# Tuning an antibody Fv against acylphosphatase

The target, acylphosphatase: MKAKYKITVKGSVQGVGYRYFCYRKAKEYSVKGYAKNNFNGNVDLVVEGEKGLLSDFINDLKIGPANAYVNSVSVEELEFNNEFLDFTIS

The starting Fv, with heavy and light chains each numbered sequentially: VH: QVQLVQSGAEVKKPGSSVKVSCKASGGTSNLYEVSWVRQAPGQGLEYLGEVLAADGYINYNKKFKGRVTITADKSTSTAYMELSSLRSEDTAVYYCARDKPSTHKLGNEFAYWGQGTMVTVSS VL: DVVMTQSPLSLPVTLGQPASISCRSSQSVLSRGGNNWLNWFQQRPGQSPRRLIYKASSRASGVPDRFSGSGSGTDFTLKISRVEAEDVGVYYCMQDLHLPATFGQGTKLEIK

Every structure and binding outcome here is computed, not measured.

## The first CDR of each chain

What is the verdict on heavy E33D with light G33L: a help, a hindrance, or neither?

Result: A large hindrance to predicted binding. At the start, heavy Glu33 in CDR-H1 grazes target Tyr20, and the backbone of light Gly33 in CDR-L1 hydrogen-bonds to target Ser30. The variant cannot be placed reliably on the target, so contacts cannot tell us which mutation is responsible. The starting Fv remains the working design.

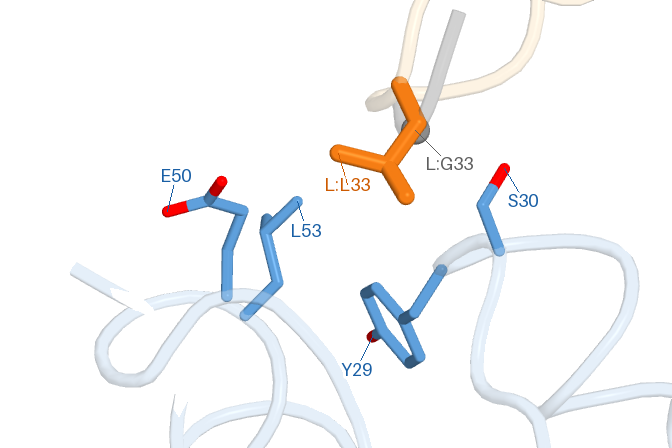
Light G33L, with the old residue in gray, the new one in orange, and target Tyr29, Ser30, Glu50 and Leu53 in blue. The close-ups each come from a single predicted structure, whose polar contacts are dashed; the text counts only contacts that most of the models share.

Is it true that heavy E33L binds more poorly than the working design?

Result: No, it is predicted to bind far more strongly. Where glutamate only brushes target Tyr20, leucine rests against it, plausibly because a nonpolar side chain suits an aromatic ring better than a charge does. Heavy Glu109 also gains contact with target Tyr23, while heavy Leu31 leaves target Ile89. E33L joins the working design.

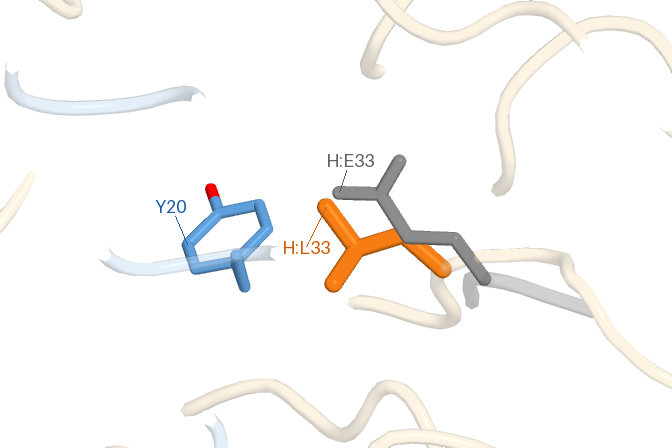
Heavy E33L beside target Tyr20.

## The loops around target Tyr20 and Glu28

Are heavy Y57F and light L99P likely to reinforce the interaction?

Result: No, they are predicted to undermine it. In CDR-H2, Phe57 lacks the tyrosine hydroxyl but keeps contact with target Tyr20 and adds Gly17. In CDR-L3, Leu99 lies against target Arg24, which the shorter, more rigid proline hardly reaches. That lost packing may matter, though neither mutation is tested alone. Both are dropped.

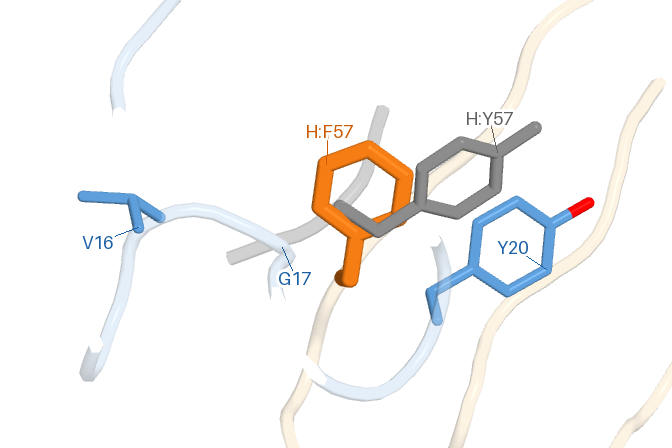
Heavy Y57F with target Val16, Gly17 and Tyr20.

Does heavy H104Y help, hinder, or do neither?

Result: Neither, really, according to the prediction. His104 in CDR-H3 skims target Thr88, Ile89 and Ser90, and tyrosine sits just as loosely by Phe87 and Thr88. Neither ring seems engaged enough to matter much, and the histidine stays.

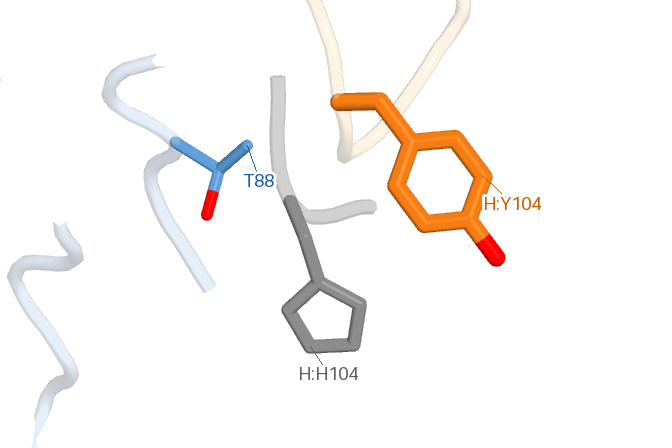
Heavy H104Y near target Thr88, with the old binder laid onto the new pose.

Would a colleague be right to expect poorer binding from heavy E109L with light S31R?

Result: Yes, predicted binding is far poorer. Glu109 in CDR-H3 touches and hydrogen-bonds to target Tyr23, whereas leucine has no polar side-chain atoms and only grazes Tyr20. Light Arg31 gains a salt bridge to target Glu28 but gives up serine's hydrogen bond to the Lys27 backbone, and neighbouring light Arg32 loses its backbone bond to target Glu28. The new charge pair apparently cannot cover these losses, and neither mutation is kept.

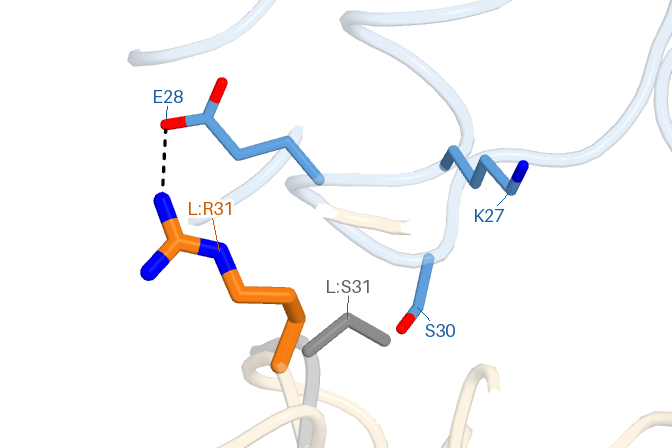
Light S31R with target Lys27, Glu28 and Ser30.

Should we expect a firmer interaction from heavy Y57R with light G34D?

Result: No, the computed interaction is much weaker. Heavy Arg57 still meets target Tyr20 and adds Gly17, while light residue 34 stays at the fringe of target Ser30. The clearer change is nearby, where heavy Asp55 loses its backbone hydrogen bonds to target Val16 and Gly17. This suggests that the pair unsettles CDR-H2, and it is set aside.

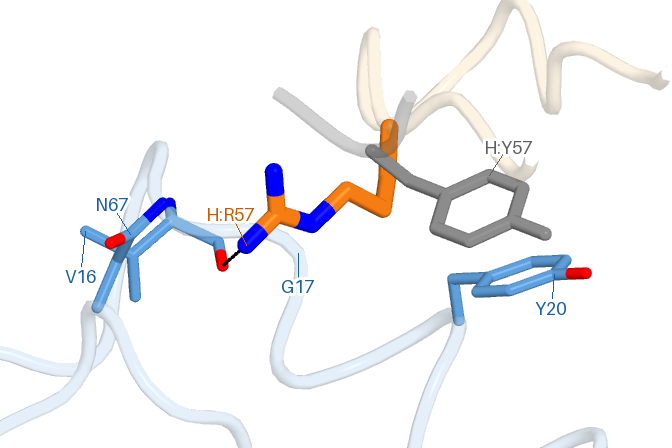
Heavy Y57R with target Val16, Gly17, Tyr20 and Asn67.

How should we judge heavy E50L with heavy L106Y: help, hindrance, or neither?

Result: A predicted hindrance. Leu50 in CDR-H2 sits more closely against target Tyr20 than glutamate does. In CDR-H3, however, Leu106 nestles among target Tyr20, Tyr23 and Ile89, and the bulkier tyrosine ends up merely brushing Leu85 and Asp86. The pose shifts and CDR-H2 loses contacts with target Val16, Arg19 and Tyr20. The ring may not fit, but either mutation could contribute, and both are dropped.

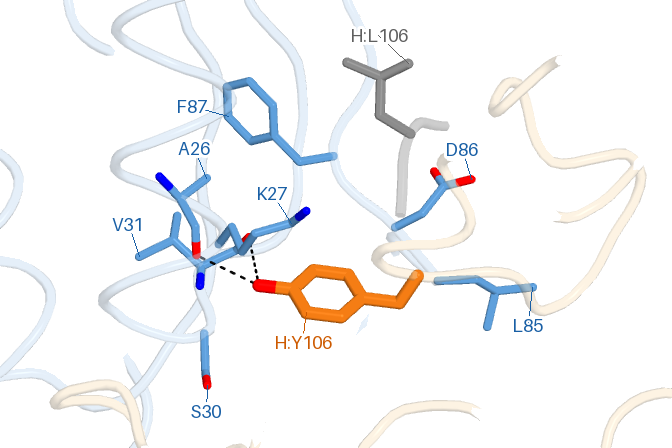
Heavy L106Y near target Lys27, Leu85, Asp86 and Phe87, with the old binder laid onto the new pose.

Does heavy K105T bind less well than the working design?

Result: No, predicted binding is comparable. Lys105 in CDR-H3 lies against target Asp86 and Thr88 and forms a salt bridge with the aspartate. Threonine keeps only the packing against Asp86. The bridge seems to be worth little, as is common when water competes for both charges. Lysine is retained.

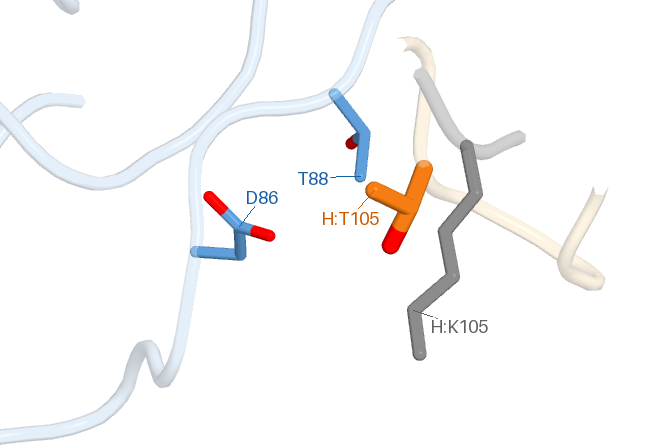
Heavy K105T with target Asp86 and Thr88.

## Backbone contacts in CDR-L1 and CDR-H2

Is light G33S likely to strengthen the interaction?

Result: No, it is predicted to weaken it greatly. Gly33 lightly touches target Ser30 and Leu53 in the working design, and the serine variant yields no trustworthy pose to inspect. Since the variant with leucine here behaves the same way, the loop may need glycine's small size or its unusual backbone angles. Glycine stays.

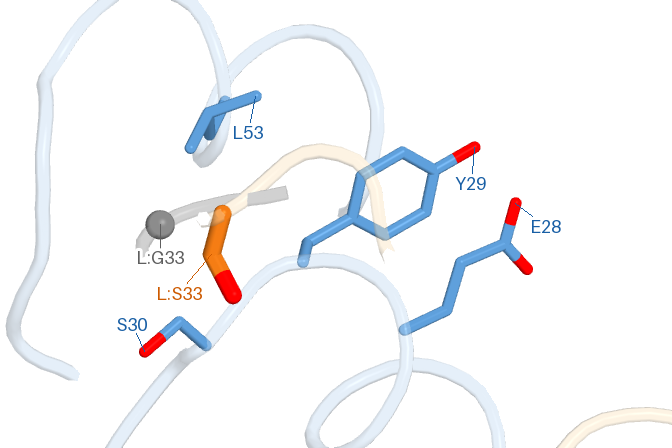
Light G33S with target Glu28, Tyr29, Ser30 and Leu53.

Are heavy L31D and heavy D55A together a help, a hindrance, or neither?

Result: A major hindrance in the prediction. Asp55 in CDR-H2 forms a salt bridge with target Arg19 and hydrogen bonds to the backbone of Val16, Gly17, Arg19 and Tyr20. A carboxylate suits this spot, where a helix begins and backbone NH groups need partners. Alanine keeps none of these bonds here. In CDR-H1, Asp31 contacts target Ile89 where leucine meets Ser90. Losing Asp55 is a plausible cause, though not an isolated one, and the pair is discarded.

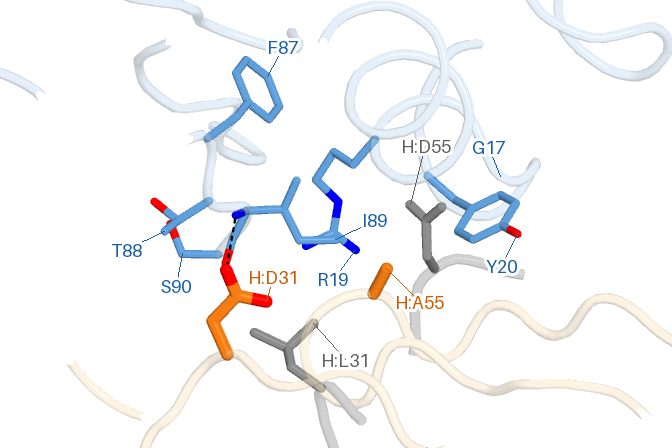
Heavy D55A and L31D, with target residues including Gly17, Arg19, Tyr20, Ile89 and Ser90.

## The heavy chain between target helix and strand

Is it true that heavy S102L with heavy K105G weakens binding?

Result: No, predicted binding is stronger. Ser102 in CDR-H3 has no lasting target contact, but leucine settles against target Tyr20, Tyr23 and Ile89 and pairs its backbone with that of Ile89. Gly105 trades lysine's salt bridge to target Asp86 for a backbone hydrogen bond to Tyr23, while heavy Glu109 lets go of that tyrosine.

Leucine probably fills a hydrophobic patch, and glycine may let the loop adjust around it, but their shares cannot be separated. Both join E33L in the working design.

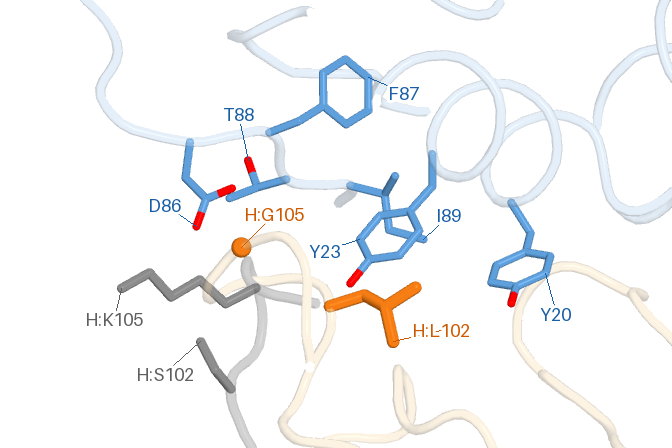
Heavy K105G and S102L with target Tyr20, Tyr23 and Asp86 through Ile89.

Is the interaction likely to be reinforced by heavy E50V?

Result: No, it is predicted to suffer. Valine presses against target Tyr20, which Glu50 scarcely reaches. Yet heavy Leu52 loses that same tyrosine, and heavy Leu31 leaves target Ile89 and Ser90 as heavy Tyr32 takes up Ile89. Leu52 also loses its contact in the E50L variant, so a hydrophobic residue here may displace its neighbour. Glu50 stays.

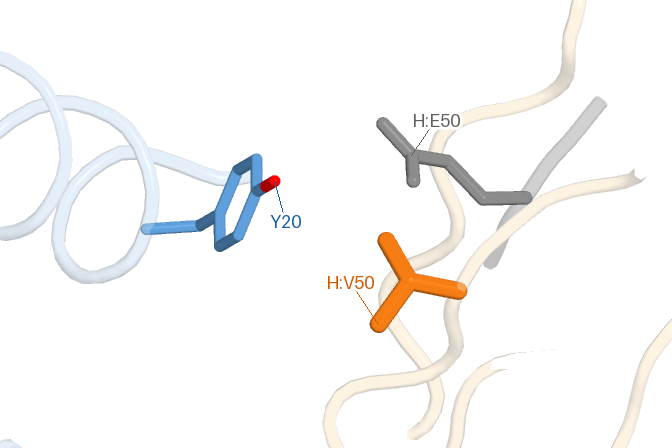
Heavy E50V beside target Tyr20.

What is the call on heavy L106V: helpful, harmful, or neither?

Result: Neither, as modelled binding is about the same. Leu106 now lies against target Tyr23, Lys27, Asp86 and Phe87. The smaller valine keeps Tyr23 and Asp86 and adds a backbone hydrogen bond with Phe87, which may offset the reduced packing. The working design keeps leucine.

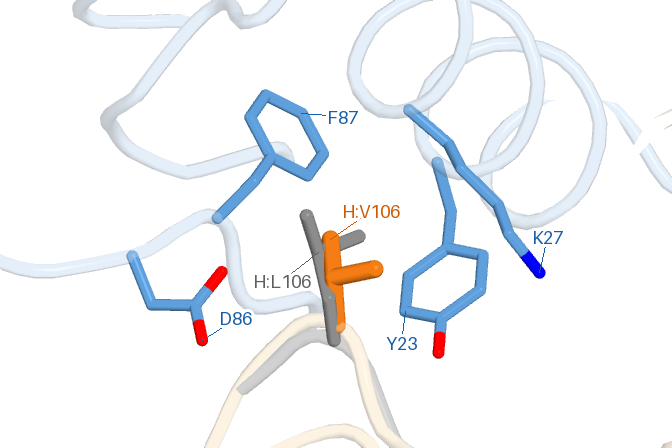
Heavy L106V with target Tyr23, Lys27, Asp86 and Phe87.

If a colleague expects heavy G56A with heavy L106D to bind more poorly, does the prediction agree?

Result: Yes, computed binding is poorer. Ala56 in CDR-H2 meets target Gly15, which glycine only skims. Asp106 holds no stable target contact, and heavy Gly105 and Gly107 lose their backbone bonds to target Tyr23. A carboxylate is probably ill suited to aromatic surroundings beside target Asp86, although G56A may share the blame. Neither is carried forward.

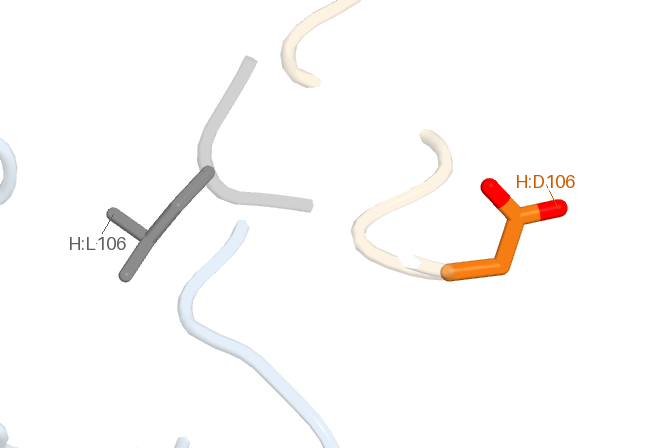
Heavy L106D, with the old binder laid onto the new pose and no target residue close enough to draw.

## Along the target helix

Is heavy Y57T likely to tighten the interaction?

Result: No, it is predicted to loosen it. Threonine keeps contact with target Tyr20 and adds Gly17, but heavy Ala54 and Asp55 lose their own backbone bonds to target Arg19, Val16 and Gly17. This resembles the Y57R variant and suggests that Tyr57 helps position CDR-H2. Tyrosine is retained.

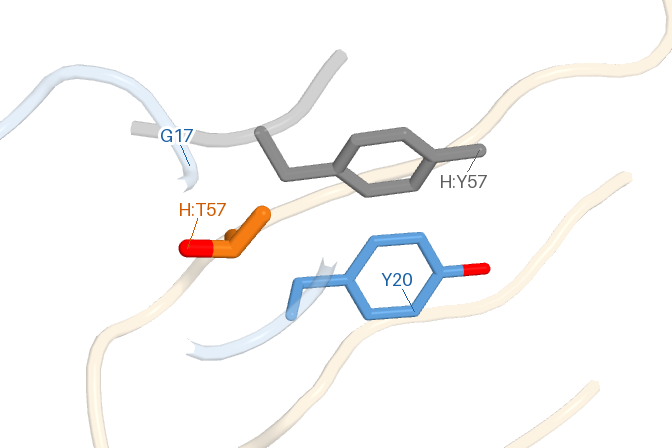
Heavy Y57T with target Gly17 and Tyr20.

Do heavy L52T and light S31E help, hinder, or make no difference?

Result: They hinder predicted binding severely. Thr52, like leucine, contacts target Tyr20. Light Glu31 loses serine's close fit against target Glu28, perhaps because the two negative charges repel. Backbone bonds from heavy Ala54, heavy Leu102 and light Gly33 also vanish, and new salt bridges to target Arg24 and Lys27 do not rescue the variant. Either mutation may be at fault, and both are dropped.

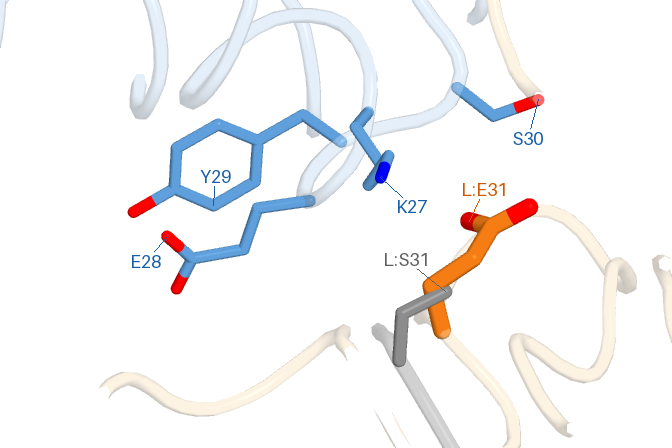
Light S31E with target Lys27, Glu28, Tyr29 and Ser30.

Is it fair to suspect that heavy L33F binds less well than the working design?

Result: Yes, modelled binding is weaker. Both side chains rest against target Tyr20, but with phenylalanine present, heavy Leu102 loses its packing against target Tyr20 and Tyr23 and its backbone bond to Ile89. The larger ring seems to crowd CDR-H3, so Leu33 stays.

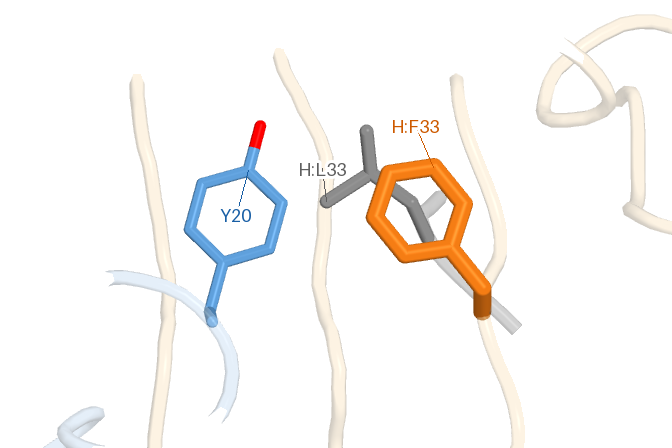
Heavy L33F beside target Tyr20.

Would heavy D55A with light L99Y reinforce the interaction?

Result: No, the pair is predicted to undermine it. Ala55 keeps the backbone bonds to target Val16 and Gly17 this time, but the carboxylate's bonds to target Arg19 and Tyr20 are gone. Light Tyr99 only grazes target Arg24, where leucine fits closely. Both losses could contribute, and the working design is unchanged.

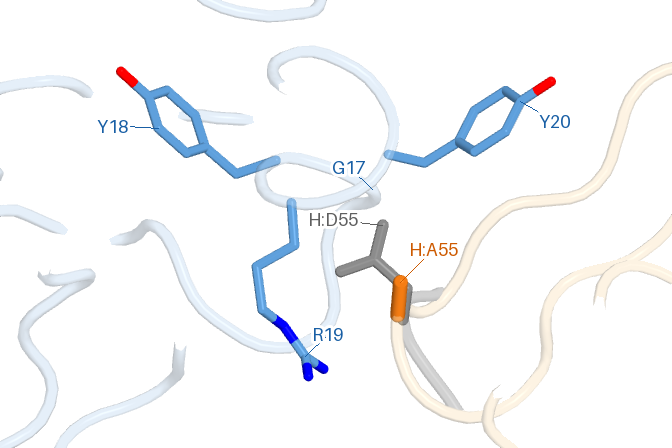
Heavy D55A with target Gly17, Tyr18, Arg19 and Tyr20.

## The whole interface

The best design overall carries heavy E33L, S102L and K105G. It is predicted to bind far better than the start, and its interface is modelled with confidence.

Its sequence: VH: QVQLVQSGAEVKKPGSSVKVSCKASGGTSNLYLVSWVRQAPGQGLEYLGEVLAADGYINYNKKFKGRVTITADKSTSTAYMELSSLRSEDTAVYYCARDKPLTHGLGNEFAYWGQGTMVTVSS VL: DVVMTQSPLSLPVTLGQPASISCRSSQSVLSRGGNNWLNWFQQRPGQSPRRLIYKASSRASGVPDRFSGSGSGTDFTLKISRVEAEDVGVYYCMQDLHLPATFGQGTKLEIK

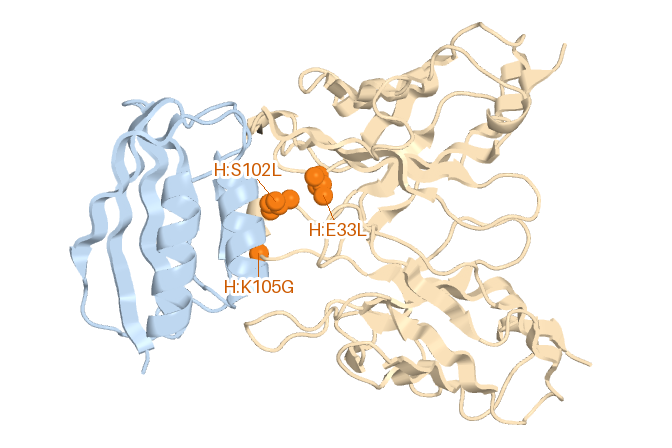
The final complex, with the target in pale blue, the binder in pale orange, and side chains that differ from the start as orange spheres.

The predictions favor medium-sized hydrophobic side chains around target Tyr20, Tyr23 and Ile89. Leucine at heavy 33 is the clearest case, and heavy Leu102 is favored together with Gly105. Heavy 106 accepts leucine or valine, while heavy Leu52 and Tyr57 complete the packing around target Tyr20.

Around that patch, they favor well-placed polar groups: heavy Asp55 at the start of the target helix by Arg19, heavy Glu109 by target Tyr20 and Arg24, and a compact CDR-L1 with Ser31 and Gly33 against target Glu28 and Ser30. Light Leu99 supplies packing against target Arg24. Light Arg32 and Asp96 form modelled salt bridges to target Asp56 and Lys27, though no variant tests them.

They disfavor replacing light Gly33, enlarging heavy 33 to phenylalanine, shrinking heavy Tyr57 to threonine, and making heavy Glu50 hydrophobic. Paired mutations also argue, less directly, against removing the carboxylate at heavy 55 or 109, putting a charge at light 31, or placing tyrosine or aspartate at heavy 106. Above all, the predictions favor packing that leaves neighbouring residues seated and preserves the hydrogen bonds to the target's backbone.